# Tuning an antibody against a RelB/DinJ antitoxin

The starting design is an antibody Fv whose VH and VL chains sit across helices and loops of a type II RelB/DinJ family antitoxin from Coriobacteriia.

Target sequence: MRIDADLKAAFEGTLRGIGVDPTCAMRSFAFQIVLEGSIPFDPVDAGFEAGGKTAVTSVKIPEDVAGEMESVLKGLGTNFSQAVRLLALQTTALGGMPFAAGIPREAS

Starting design: VH: EVQLVQSGAEVKKPGSSVKVSCKASGGSFRSFILSWVRQAPGQGLEWMGAINLLRGKTNYAQKFQGRVTITADESTSTAYMELSSLRSEDTAVYYCARRELRRINLSYWGQGTLVTVSS VL: NFMLTQPHSVSESPGKTVTISCTRSSGNIGNAFVQWYQQRPGSAPTTVIYEDNKRPSGVPDRFSGSIDSSSNSASLTISGLKTEDEADYYCQSAEGPKLGLIFGGGTKLTVL

The two are predicted to dock like this:
């Protein structure tokens, strides 16, 4: 998938700064999309100044998870490339992961 | 075997609020996205907002932002839609529609609730 | 965001085939699944097609859905028309990345 090169660098640098492997972050993200049936955070307008160059990023996701994830995202009118761009924007803006893995609500 | 049963018809005065309920049976209440959709007489379907029941997160159409509130009560498997500052143009049938989150993207609809706003 | 445009009405004779179009105003039609709903007078909508071309259990195979990327549209095709098919039909897509839904304006099908 394609992503702005400066955004990718900011995303990976942010994750490295908190000790998170970017590949593991993207796999956790894919699983969380399936678990929640949506993007697992509220995508906000995070001002990011694009450099105009693109970079390629890839991640191996188990085929059954990937198929379910793609179906969820298409049902939301989006795709994994856009979802990862939102993850990168939100992670960079927050200085950390924008979601916690697993079931998100403990209180009724 | 998912069923959605909505509250009964209501007649309201302009400026008041209405709260419509949607009770779900069958399946897990928390594993669904539930939308509210309205239809004015002789008009098409209009999306108002939705709630992700697992996360409790809401999303509203811009047109209704500030007037609509969608909530859920897990203990009764019931979702609610409240519309405030009612006007005559809010006269419509209000539907809840539940979408399975994972493999299907298949929607099931409640029977509808007529809300009439008249002086 | 985008709009979905449907013809206001279509008509055709029993036993014939009708196609109802649903054209997306911006962005690619293939970016989101398209659903189709049937609504008879006085009744709630029911799903006749989901995920572009799938039929729920109980929907006859004379209902089919398709996507045409070149015209940026979805289509509902009903073959072997019956008088019971007379209804309003709505297409629906999603406006991501949140939970937003976009409905077409609806098409009244008359079976003459």

Numbering runs sequentially along each chain. All structures and binding effects here come from computation rather than measurement.

VH Leu54 and Arg55 gather around target Glu36, while VH Asn52 and Lys57 hydrogen-bond to the loop that follows it. VL Phe33, Asp52, Ala94 and Gly96 meet the target helix spanning Ser71 to Leu76, and VL Lys98 forms a salt bridge with target Asp42. This design is the first running best, and a mutation carries forward only if it improves the prediction.

## VL alanine 94 to valine

VL Ala94, in CDR-L3, rests against target Leu76. Valine adds two methyl groups, and this variant's predicted binding is far weaker than that of the running best. No reliable pose emerges, but a branched side chain may be too bulky here.

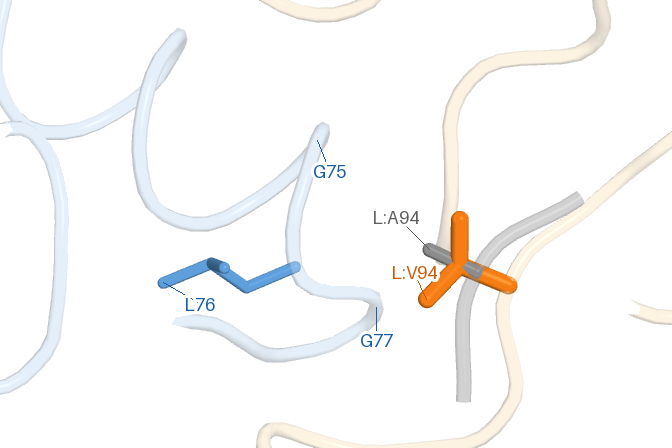
VL alanine 94 (gray) to valine (orange), with target Gly75, Leu76 and Gly77 in blue. Each close-up shows one of several predicted models, with close polar atoms joined by dashes; the text goes by what most predictions agree on, which may be fewer bonds.

## VL glutamate 95 to aspartate

Next door, VL Glu95 only grazes target Leu76. Aspartate keeps the charge on a shorter side chain. Here's the deal: it is predicted to bind worse. Its placement is uncertain, and so faint an original contact does not explain the loss.

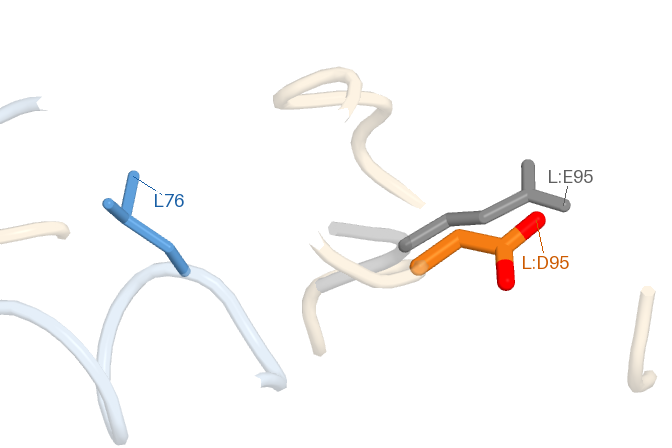
VL glutamate 95 to aspartate, beside target Leu76.

## VH arginine 103 to lysine

VH Arg103, in CDR-H3, has no consistent contact with the target, and lysine preserves its positive charge. Against the running best, modelled binding is judged about equal. Lysine finds no steady partner either, which probably explains the tie. Arginine stays.

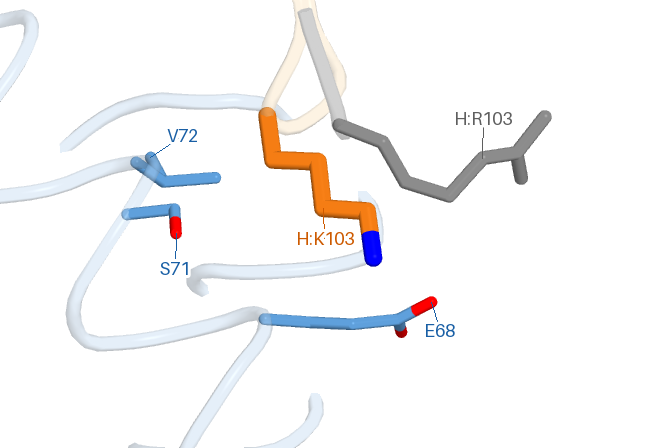
VH arginine 103 to lysine, with target Glu68, Ser71 and Val72.

## VH leucine 54 to glutamate

VH Leu54, in CDR-H2, lies against target Glu36 and Pro104. With glutamate there, predicted binding is far weaker, and the complex has no dependable pose. The likely cost is twofold: nonpolar packing is lost, and a negative charge arrives beside the acidic target Glu36.

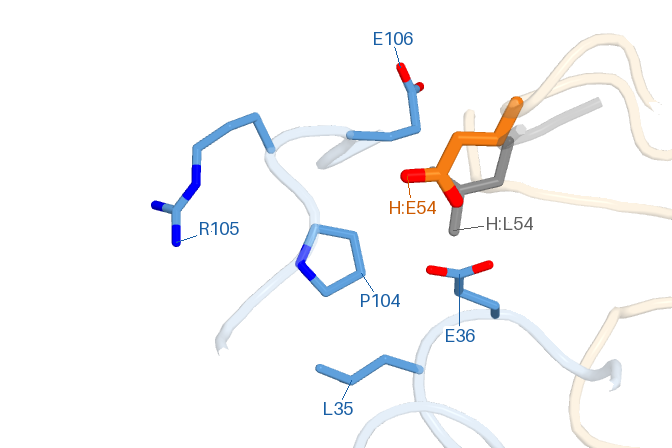
VH leucine 54 to glutamate, near target Glu36 and Pro104.

## VH isoleucine 104 to serine

VH Ile104, in CDR-H3, makes no lasting target contact. Serine is smaller and polar, and the upshot is better predicted binding, so this variant becomes the running best.

VH Ser104 settles against target Gly75, and VH Leu101 now meets target Glu36. Shedding bulk may let the loop sit closer to the target.

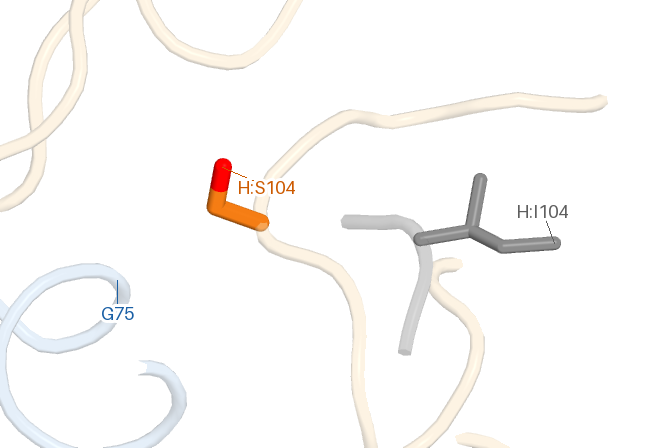
VH isoleucine 104 to serine by target Gly75, with the old binder overlaid on the new pose.

## VH arginine 55 to tyrosine

VH Arg55, in CDR-H2, leans on target Glu36 and Pro104 and forms a salt bridge with the glutamate. Set against the running best, the tyrosine variant is predicted to bind far worse. It cannot be placed with confidence. A rigid, neutral ring may fit poorly where a flexible, positive side chain lay.

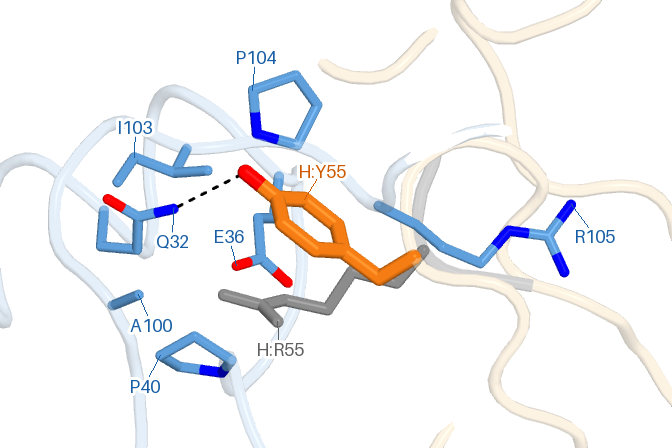
VH arginine 55 to tyrosine, with target Glu36, Pro40 and Pro104.

## VH leucine 101 to histidine

VH Leu101, in CDR-H3, touches target Glu36. With histidine in its place, computed binding is on par with the running best. The ring only brushes target Val34 and Leu35, suggesting that leucine's contact is dispensable. The mutation is not kept.

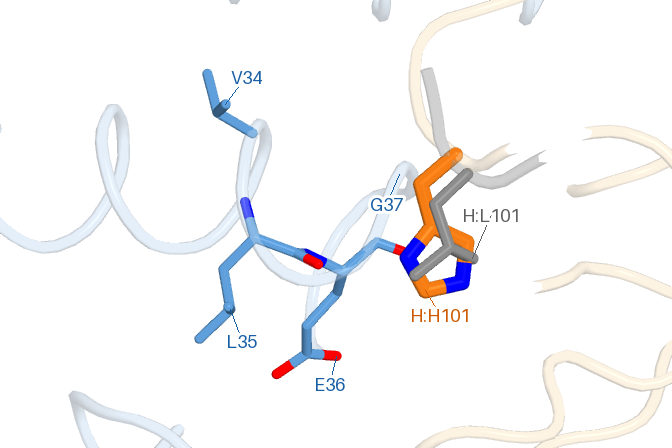
VH leucine 101 to histidine, with target Val34 through Gly37.

## VH leucine 101 to tyrosine

The same leucine, resting on target Glu36, now becomes a larger aromatic residue. The verdict: predicted binding is about the same, and leucine stays.

Tyrosine skims target Val34 and Leu35. VH Phe32 gains contact with target Glu36, while VH Asn52 loses its hydrogen bond to that residue's backbone and VH Arg55 loses its packing. These shifts may roughly cancel.

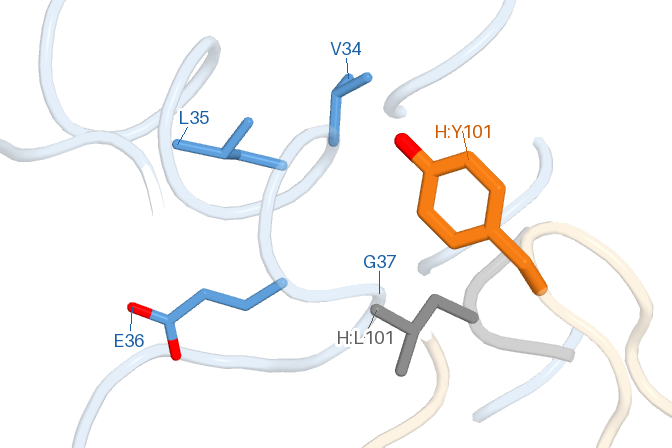
VH leucine 101 to tyrosine, with target Val34 through Gly37.

## VL glycine 96 to glutamine

VL Gly96, in CDR-L3, shares a backbone hydrogen bond with target Leu76. Compared with the running best, the glutamine variant's modelled binding is far worse, with no trustworthy pose. Glycine permits tight approaches and unusual backbone angles, and this loop may need either.

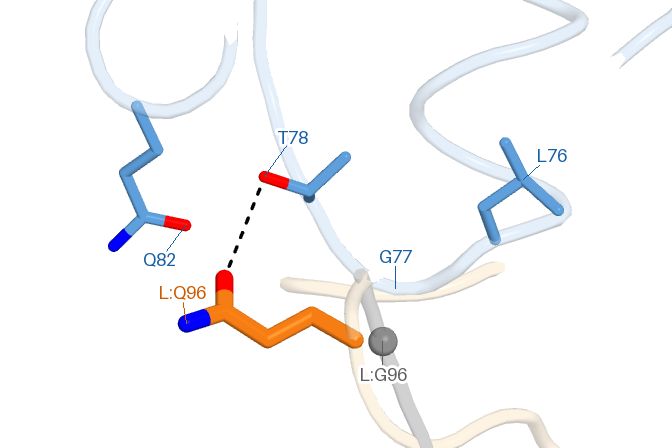
VL glycine 96 to glutamine, near target Leu76, Gly77 and Thr78.

## VL phenylalanine 33 to isoleucine

VL Phe33, in CDR-L1, covers target Ser71, Lys74 and Gly75, and its backbone hydrogen-bonds to that of the lysine. Isoleucine is also hydrophobic, but branched. Its predicted binding is far weaker, and its pose is unresolved. The flat ring probably matches this helix surface in a way that hydrophobicity alone cannot.

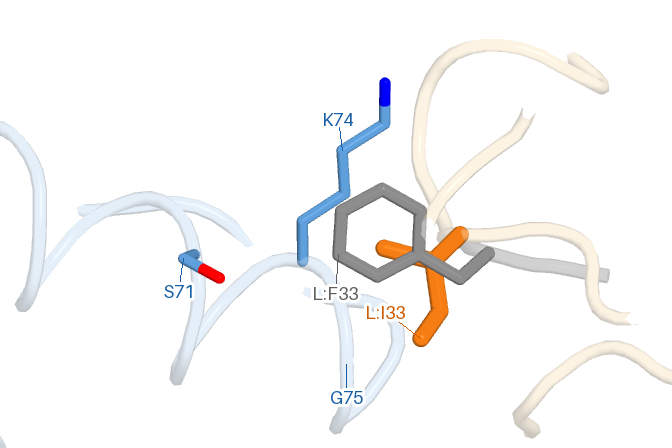
VL phenylalanine 33 to isoleucine, with target Ser71, Lys74 and Gly75.

## VH arginine 55 to phenylalanine

VH Arg55, paired with target Glu36 and touching target Pro104, is exchanged for a nonpolar ring. Here's how that goes: the variant is expected to bind worse. No clear pose is available. The loss is milder than with tyrosine, but both results suggest that aromatic rings suit this spot poorly.

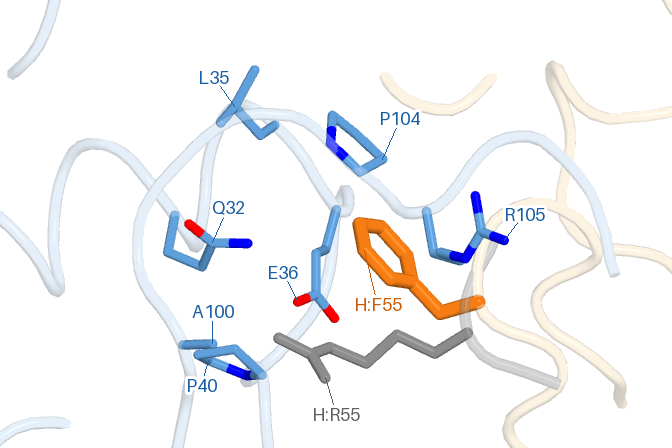
VH arginine 55 to phenylalanine, with target Glu36, Pro40 and Pro104.

## VL alanine 32 to valine

VL Ala32, in CDR-L1, makes glancing contact with target Lys74 and Gly77. When the larger valine is weighed against the running best, computed binding comes out worse.

Valine presses on target Gly77, and VL Gly30 gains a hydrogen bond to target Lys74, but VL Phe33 loses its backbone bond to that lysine. The added bulk may nudge the loop into a less favorable position.

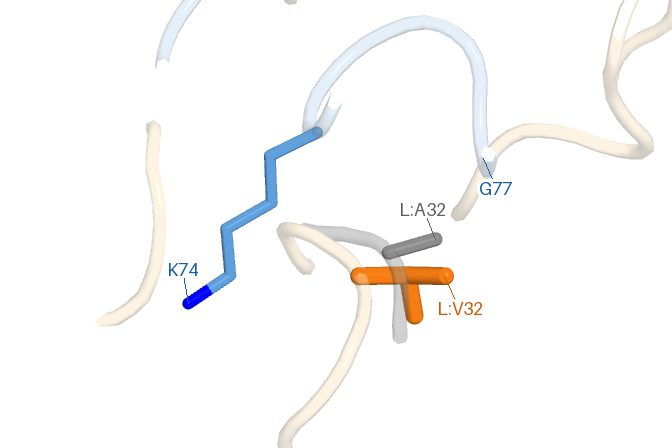
VL alanine 32 to valine, beside target Lys74 and Gly77.

## VH lysine 57 to arginine

VH Lys57, in CDR-H2, touches target Phe41 and Asp42 in the starting design but has no steady contact in the running best. With arginine, predicted binding is far stronger, and the mutation carries forward.

VH Arg57 forms a salt bridge with target Glu36 and lies along target Pro40, Phe41 and Asp42. Elsewhere, VH Arg55 bonds to the backbone of target Gly102 and VH Arg102 meets target Val34, while VH Ser104 leaves target Gly75. Since the charge is unchanged, arginine's reach and broad, flat tip probably make the difference.

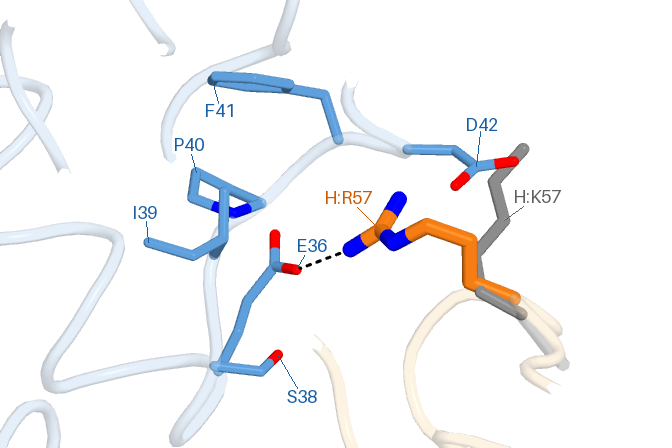
VH lysine 57 to arginine, with target Glu36 and Ser38 through Asp42.

## VL glycine 96 to glutamine, alongside VH Arg57

VL Gly96 still bonds to the backbone of target Leu76 when glutamine is tried in this new background. The result is far worse predicted binding.

This time there is a pose to inspect. Glutamine contacts target Gly77 and Thr78, and VH Ser104 returns to target Gly75. However, VL Pro97 loses its packing against target Thr78, as does VL Lys98 against target Pro43. The new side chain appears to displace its neighbors.

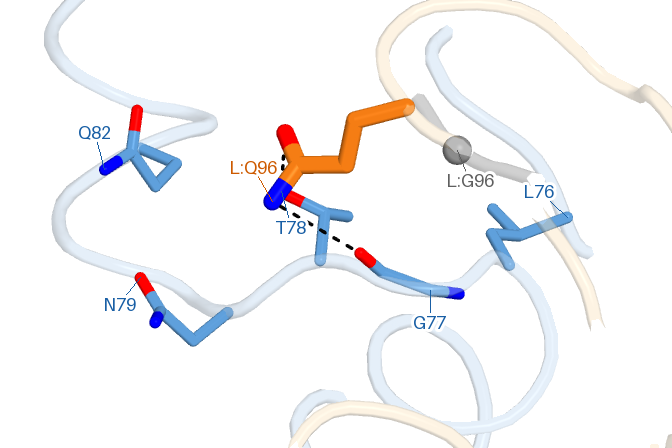
VL glycine 96 to glutamine, with target Leu76 through Asn79 and Gln82.

## VH arginine 55 to serine

VH Arg55 now bonds to the backbones of target Ala100 and Gly102, besides its salt bridge and packing at target Glu36 and its contact with target Pro104. The much smaller serine is assessed against the running best, and predicted binding is about equivalent. Arginine stays.

Serine hardly reaches target Glu36 and Pro104, and VH Arg57 loses both its own salt bridge and its contact with target Asp42. These losses do not explain the tie, though it suggests that VH Arg55 is not essential in this background.

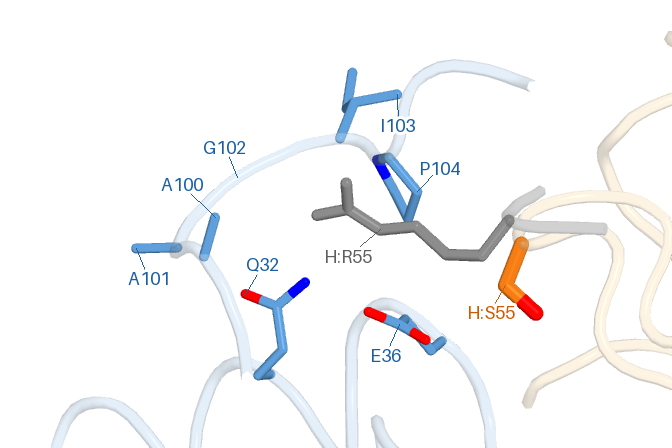
VH arginine 55 to serine, with target Glu36 and Ala100 through Pro104.

## VH arginine 57 to tyrosine

VH Arg57 pairs with target Glu36 and lines target Pro40 through Asp42. Tyrosine trades its charge for a ring and a hydroxyl. Predicted binding is stronger, making this variant the running best.

VH Tyr57 hydrogen-bonds to the backbone of target Ile39 and rests on target Phe41, Asp42 and Pro43. In CDR-H1, VH Phe29, Phe32 and Ile33 gain contacts with target Ala107, Pro104 and Ser38, respectively. VH Arg30 and Asn52 each lose a hydrogen bond, and VH Arg55 loses packing against target Glu36. Fitting the target loop seems to matter more here than charge.

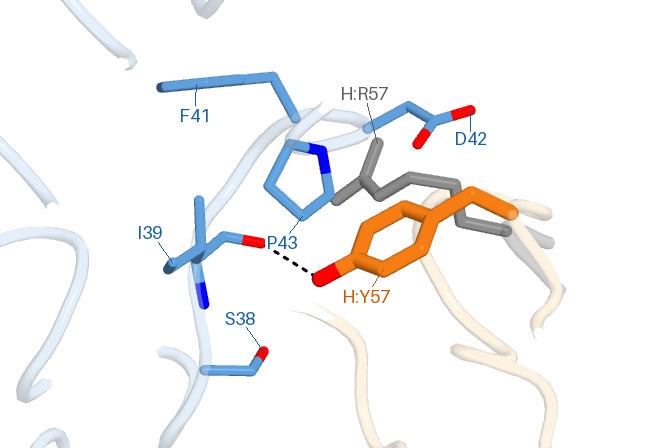
VH arginine 57 to tyrosine by target Ile39 and Phe41 through Pro43, with the old binder overlaid on the new pose.

## VH Ser104 and Tyr57 together

The best design overall carries two mutations from the start, VH isoleucine 104 to serine and VH lysine 57 to tyrosine. Its interface is modelled with confidence, and its predicted binding is far better than the starting design's.

Final design: VH: EVQLVQSGAEVKKPGSSVKVSCKASGGSFRSFILSWVRQAPGQGLEWMGAINLLRGYTNYAQKFQGRVTITADESTSTAYMELSSLRSEDTAVYYCARRELRRSNLSYWGQGTLVTVSS VL: NFMLTQPHSVSESPGKTVTISCTRSSGNIGNAFVQWYQQRPGSAPTTVIYEDNKRPSGVPDRFSGSIDSSSNSASLTISGLKTEDEADYYCQSAEGPKLGLIFGGGTKLTVL

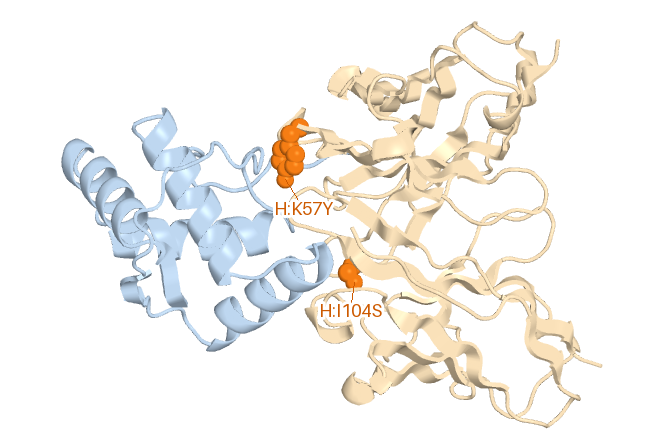
The final complex, with the target pale blue, the binder pale orange, and VH Tyr57 and Ser104 as orange spheres.

## What this target wants from a binder

Along the target loop from Ile39 to Pro43, the predictions favor a broad side chain at VH 57 that can both pack and make a polar contact. Arginine does far better than lysine, and tyrosine better still. Near target Gly75, they prefer a small serine to isoleucine at VH 104.

Around target Glu36 and Pro104, they favor nonpolar leucine over acidic glutamate at VH 54. Arginine suits VH 55, where serine also serves alongside VH Arg57, while aromatic rings fare poorly alongside VH Lys57. VH 101 and 103 tolerate the replacements tried.

At the target helix ending in Leu76, they favor a flat aromatic ring at VL 33, small alanines at VL 32 and 94, glutamate over aspartate at VL 95, and glycine at VL 96. The salt bridges from VL Asp52 and Lys98 persist, though no variant mutates either. On this side, the main thing to avoid is extra bulk, which lowers predicted binding even when it adds a contact.